# Side-chain changes in a minibinder against an SH2 domain

The target is an SH2 domain of mouse tyrosine-protein phosphatase non-receptor type 11.

Target sequence: WFHPNITGVEAENLLLTRGVDGSFLARPSKSNPGDFTLSVRRNGAVTHIKIQNTGDYYDLYGGEKFATLAELVQYYMEHHGQLKEKNGDVIELKYPL

Starting binder: GPYLELYAWFAPVDLRRNRRLLKTETDPEARRILEENIRDEERFLRENPEAARRAAARRRARQ

Co-folded model of the target and the binder:
Amino acid sequence: WFHPNITGVEAENLLLTRGVDGSFLARPSKSNPGDFTLSVRRNGAVTHIKIQNTGDYYDLYGGEKFATLAELVQYYMEHHGQLKEKNGDVIELKYPL
Amino acid sequence: GPYLELYAWFAPVDLRRNRRLLKTETDPEARRILEENIRDEERFLRENPEAARRAAARRRARQ
């Protein structure tokens, strides 16, 4: 699920060709070096969610704070309904890709 | 590389979860993804026993 060398376009292609709805991955952020992005497939489309790395913790620009990326991902895989888009839609992290 | 410890933390928990999900999953594509992840996680843990041991110790220390 962690892809250190792919772009957002490559992530979309991977999720759409090898995934199902609920598939997700993490990748580096191009716009914010050192940060990460969750790319999630939902309803046949891909949404990109920024992960903040403050140096002290990881979060999704709000919500629960985590010491590591892996703990953040496992939390949101276990706690359905805690991850939402800006518009309030629930995003499920179900299948690591 | 720098991701060894990250995956060593993730793999044993996700392996158990994937095995559980596979027992009831009926969608062939979802089953394929679960089976691929199980295979990769088993291979990782077999090939990286010291990283797996360190991650397990770290997880116990946080509980």

All structures and outcomes here are computed predictions, and none has been confirmed by experiment.

## Ile33Phe

What happens when Ile33, in the binder's second helix, becomes an aromatic phenylalanine? The variant scores below the starting design, which remains the running best. Neither has a reliably predicted placement on the target, so contacts cannot explain the drop.

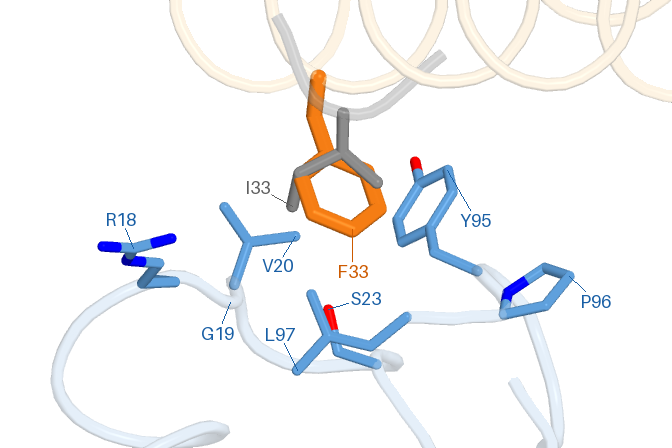
Ile33Phe near target Gly19, Val20 and Leu97, with the old side chain gray, the new one orange and target residues blue. Only one of the repeated predictions is pictured each time, with dashes for its possible hydrogen bonds; a bond that most other predictions lack is treated as absent in the text.

## Tyr7Phe

Does removing the hydroxyl from Tyr7, in the binder's first helix, matter? The score is about level, and the running best is unchanged. The new ring is modelled against target Phe2, but this contact brings no clear advantage.

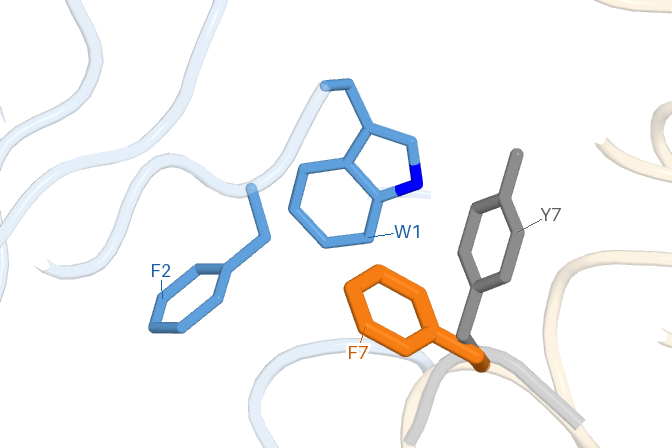
Tyr7Phe beside target Trp1 and Phe2.

## Phe10Asn + Asn37Val

How does the binder fare with a polar residue at position 10 in its first helix and a nonpolar one at 37 in its second? It scores below the running best. Its placement stays uncertain, and neither mutation can be singled out.

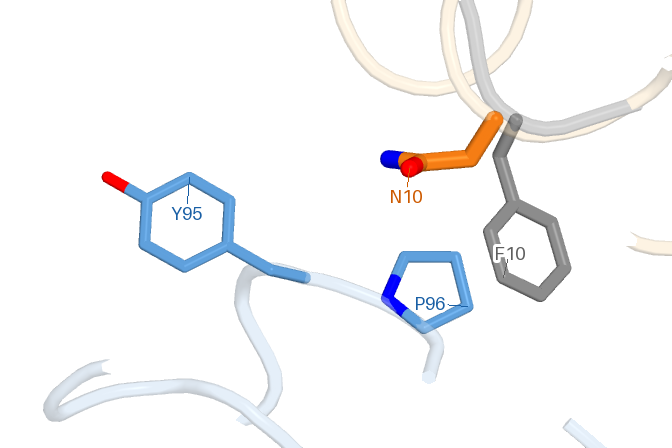
Phe10Asn with target Tyr95 and Pro96, the old binder superimposed on the new pose.

## Trp9His + Glu25Tyr

What comes of a smaller ring in the binder's first helix and a tyrosine in the following loop? This pair scores below the running best. Again there is no dependable binding arrangement from which to read a cause.

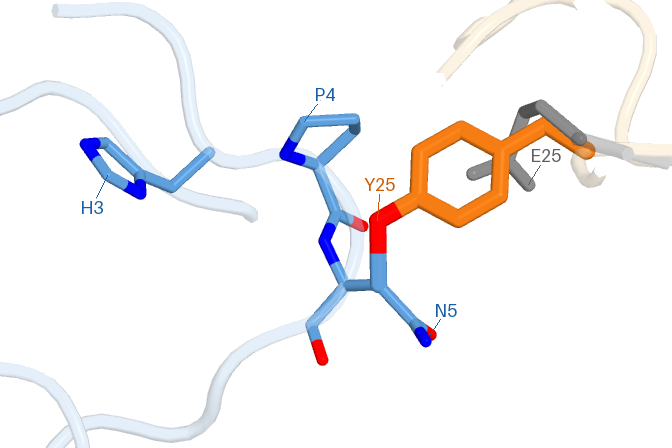
Glu25Tyr with target His3, Pro4 and Asn5, the old binder superimposed on the new pose.

## Asp14Phe

What if an aromatic ring replaces the acid at binder position 14, in the first helix? The design scores far above the running best and takes its place. The binder now has a well-defined predicted position, with Phe14 against target Trp1, Phe24, Met77 and Pro96. These residues form a hydrophobic patch, which probably rewards a nonpolar ring and makes a charged carboxylate costly to bury.

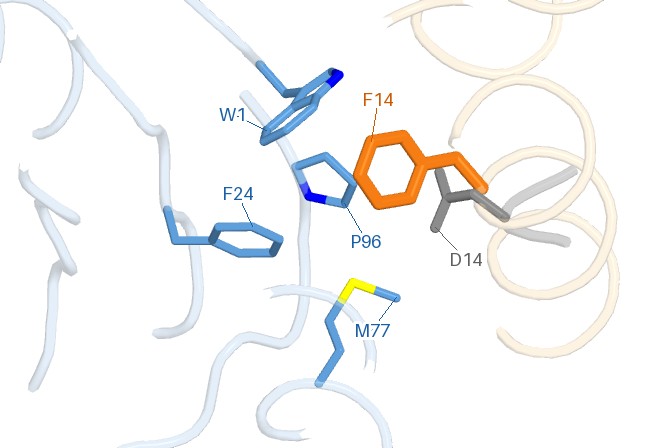
Asp14Phe among target Trp1, Phe24, Met77 and Pro96.

## Ala30Met

What does a longer side chain do at position 30 of the binder's second helix? It scores far below the running best. Ala30 lies against target Tyr95, whereas the methionine variant has no settled placement. The likely reason is that this close approach leaves little room beyond a methyl group.

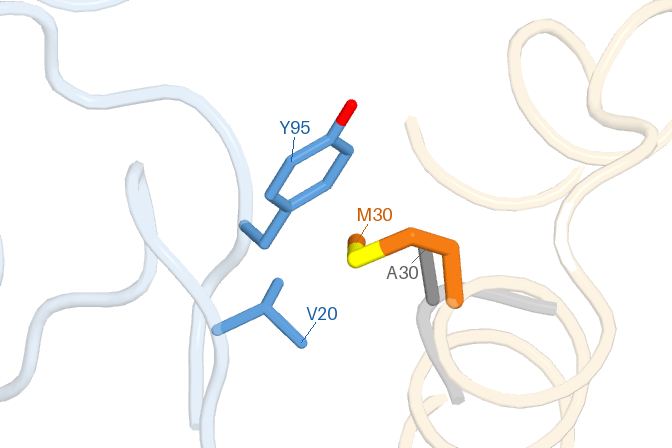
Ala30Met near target Val20 and Tyr95.

## Phe14Trp + Ile33Leu

How do a larger ring at binder position 14 and different branching at 33 work together? The combination scores far below the running best. Trp14 touches the same target residues as Phe14. Ile33 meets target Gly19, Val20 and Leu97, while Leu33 keeps only Leu97 and adds Tyr95. Binder Arg32 also loses its hydrogen bond to the backbone of target Arg18. The second helix may sit less well, though either mutation could be responsible.

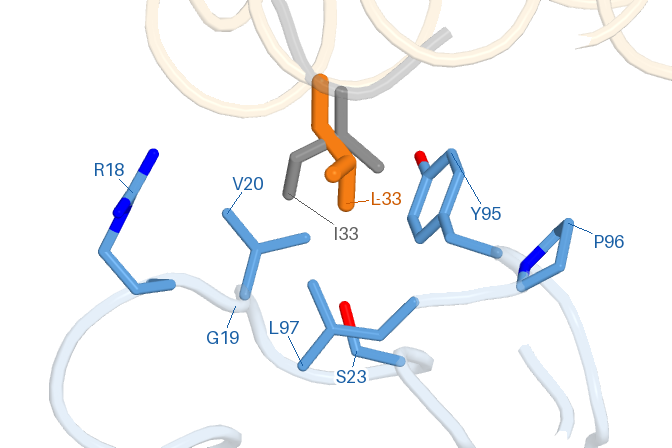
Ile33Leu with target Gly19, Val20, Tyr95 and Leu97.

## Leu6Gln

What follows when Leu6, in the binder's first helix, becomes a polar glutamine? The result scores far below the running best. Leucine nestles against target Trp1, Phe2 and Ala70, and with glutamine the model cannot place the binder with confidence. In this background, with Phe10 one turn away, that hydrophobic packing appears important.

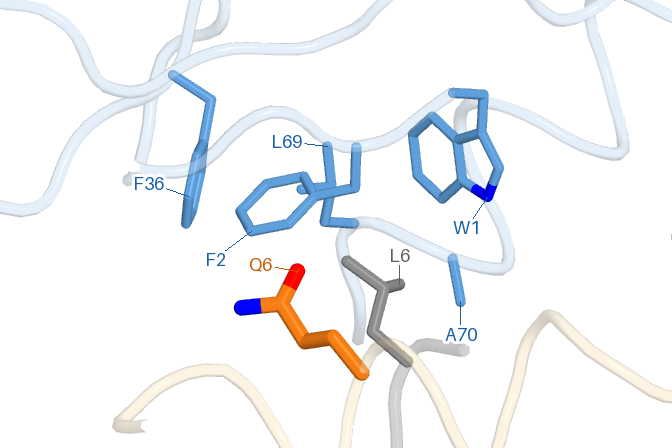
Leu6Gln near target Trp1, Phe2 and Ala70.

## Trp9Phe + Phe14Asp

What is the effect of phenylalanine at binder position 9 together with aspartate at 14? The variant scores far below the running best, and its placement becomes uncertain. Phenylalanine cannot reproduce Trp9's hydrogen bond to target Gln74, and Asp14 puts a charge where the ring met the hydrophobic patch. The Asp14Phe step suggests that the reversal alone could suffice, leaving the share of Trp9Phe unknown.

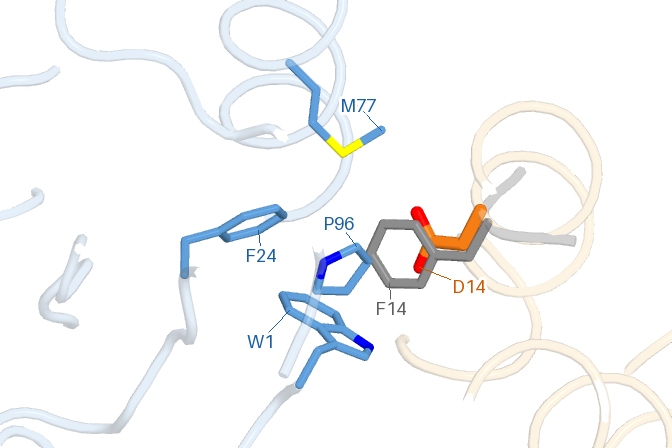
Phe14Asp with target Trp1, Phe24, Met77 and Pro96, the variant superimposed on the earlier design's pose.

## Arg32Thr + Leu34Gln

How does the binder's second helix respond to these two neutral, polar replacements? The design scores far below the running best. Arg32 hydrogen-bonds to the backbone of target Arg18, despite their like charges, while Thr32 makes no lasting contact. Gln34 still touches target Tyr95 but is less hydrophobic than leucine. Either the lost bond or poorer packing could account for the fall.

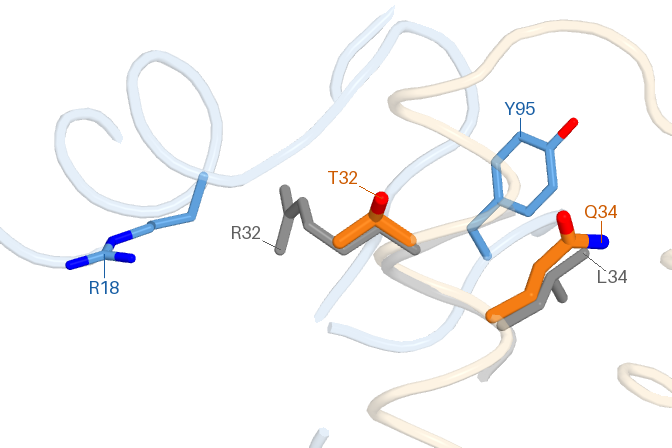
Arg32Thr and Leu34Gln with target Arg18 and Tyr95.

## Leu6Gln + Phe10Met

What happens when glutamine at binder position 6 comes with methionine at 10? The pair scores above the running best and is carried forward. Gln6 keeps only target Trp1 from leucine's partners, and Met10 retains Trp1, Ala70 and Gln74 but loses Val73. Elsewhere, binder Tyr7 gains contact with target Trp1 and binder Asn37 with target Pro96, while binder Leu21 leaves target Tyr95.

Since Leu6Gln alone scores far below the same parent, Met10 changes how glutamine is tolerated. Perhaps its flexible chain lets the helix settle differently. Whether Phe10Met would help alone is untested.

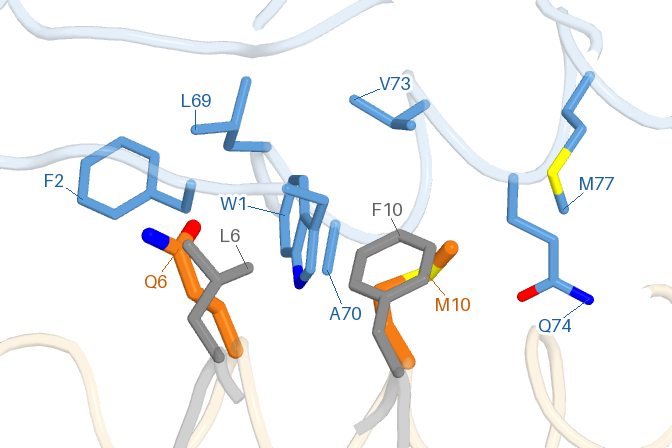
Leu6Gln and Phe10Met near target Trp1, Phe2, Ala70, Val73 and Gln74.

## Gln6Arg + Ile33Leu

What do a positive charge at binder position 6 and leucine at 33 produce? They score far below the running best. The binder has no dependable placement, where previously Gln6 met target Trp1 and Ile33 met target Gly19, Val20 and Leu97. Leu33 has now featured in two large drops, but never alone, and arginine may also be too long or too charged for its site.

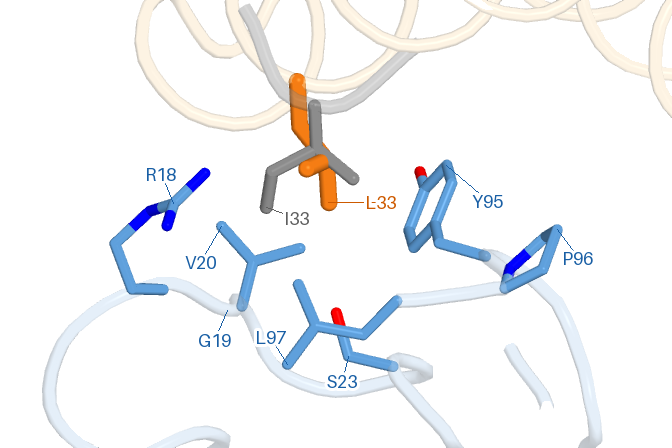
Ile33Leu near target Gly19, Val20 and Leu97.

## Trp9Tyr

How does tyrosine compare with tryptophan at binder position 9? Tyrosine scores below the running best. Both rings rest on Ala70 and Glu71 of a target helix, but only tryptophan hydrogen-bonds to Gln74, suggesting that its ring NH is well placed. Binder Leu21 regains target Tyr95, while binder Arg17 loses a bond to the target Leu93 backbone and binder Asn37 leaves target Pro96.

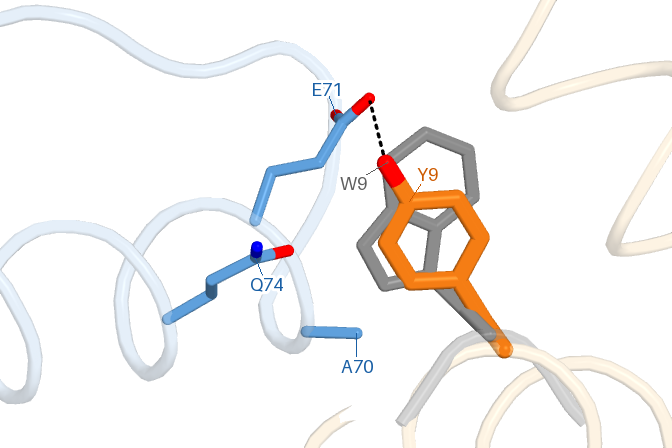
Trp9Tyr beside target Ala70, Glu71 and Gln74.

## Arg17Lys + Arg62Tyr

What results from replacing arginines in the binder's first and third helices? This version scores below the running best. Lys17 still touches target Met77 and adds Lys94, but hydrogen-bonds to the backbone of Met77 instead of Leu93. Tyr62 only grazes target Glu71, with which Arg62 forms a salt bridge. Binder Leu21 regains target Tyr95, but the bridge from binder Glu36 to target Arg18 also disappears. Lost charge pairing is a plausible cause, although the mutations cannot be separated.

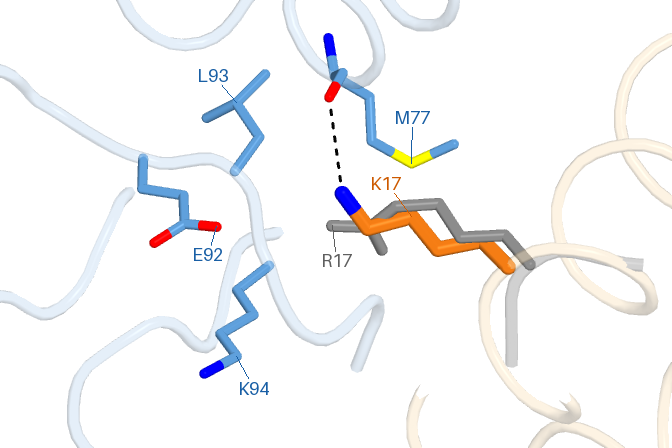
Arg17Lys with target Met77, Glu92, Leu93 and Lys94.

## Glu36Gln + Asn37Phe

How does the binder fare with a neutralized acid and an adjacent aromatic ring in its second helix? It scores above the running best, and both mutations are kept. Gln36 gives up the salt bridge to target Arg18, and binder Arg32 loses its bond to that residue's backbone. However, Phe37 reaches target Trp1, Pro96 and Leu97, where asparagine touches only Pro96.

Binder Arg17 gains a salt bridge to target Glu92 and a bond to the target Met77 backbone, and binder Leu21 returns to target Tyr95. Broader hydrophobic packing may outweigh the polar losses, but neither mutation is tested alone.

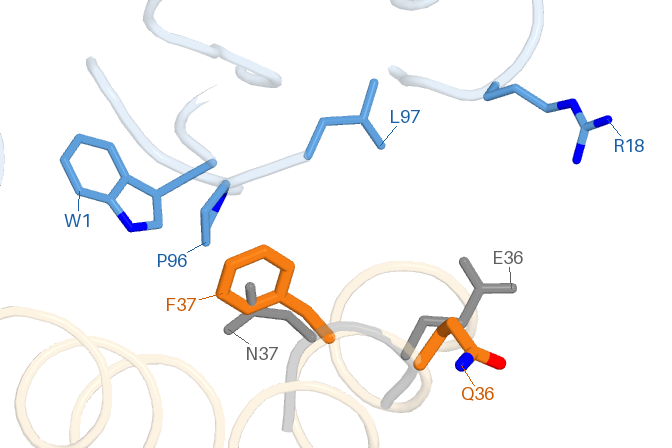
Glu36Gln and Asn37Phe with target Trp1, Arg18, Pro96 and Leu97.

## Val13Tyr + Leu21Asp

What comes of a bulky ring at 13 and an acid at 21 in the binder's first helix? The variant scores far below the running best and has no reliable placement. Before the change, Val13 rests on target Gln74 and Leu21 on target Lys94 and Tyr95. Tyrosine may crowd the first site, aspartate may spoil packing at the second, or both.

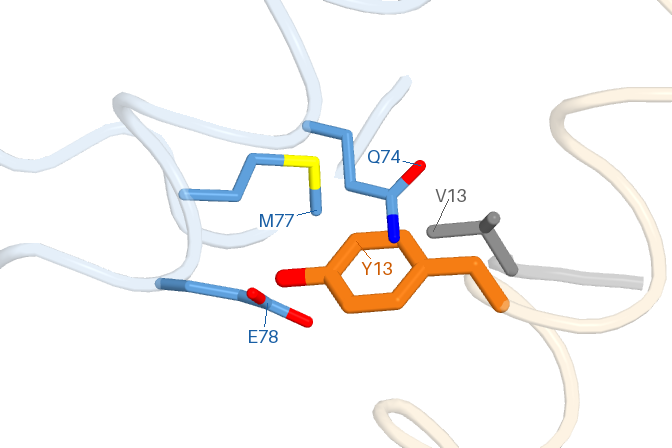
Val13Tyr near target Gln74, Met77 and Glu78.

## The resulting design

The best design overall carries Leu6Gln + Phe10Met + Asp14Phe + Glu36Gln + Asn37Phe. It scores far above the start and has a confidently predicted interface.

Final binder: GPYLEQYAWMAPVFLRRNRRLLKTETDPEARRILEQFIRDEERFLRENPEAARRAAARRRARQ

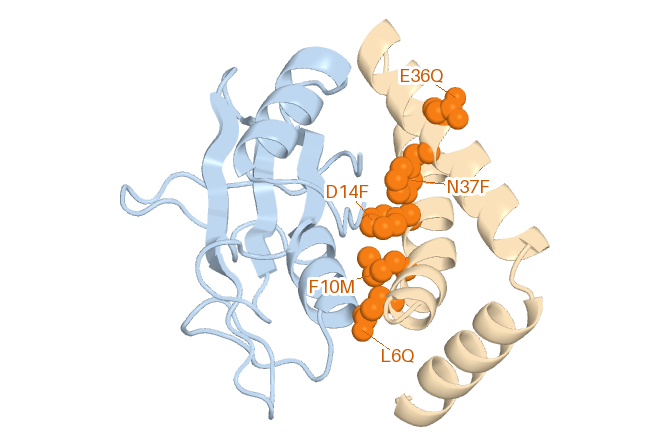
The whole final complex, with the target pale blue, the binder pale orange and side chains that differ from the start as orange spheres.

## What this target wants from a binder

Above all, the predictions favor phenylalanine at binder position 14, on the hydrophobic patch of target Trp1, Phe24, Met77 and Pro96. Binder Met10 and Phe37 add nonpolar contact around target Trp1, and Gln6 is favored only in company with Met10. Along the target's loops, the favored design places a small Ala30 and hydrophobic Leu21 and Leu34 against Tyr95, and Ile33 against Gly19 and Val20.

Polar contacts border this core. Binder Trp9 hydrogen-bonds to target Gln74, which binder Val13 also touches. Binder Arg17 engages target Glu92 and nearby backbone, and binder Arg62 pairs with target Glu71.

The predictions argue against an acid at binder position 14, a long side chain at 30, tyrosine at 9, and glutamine at 6 beside Phe10. Leucine at 33, tyrosine at 13, aspartate at 21 and replacement of the interface arginines also call for caution, although that evidence comes only from paired mutations.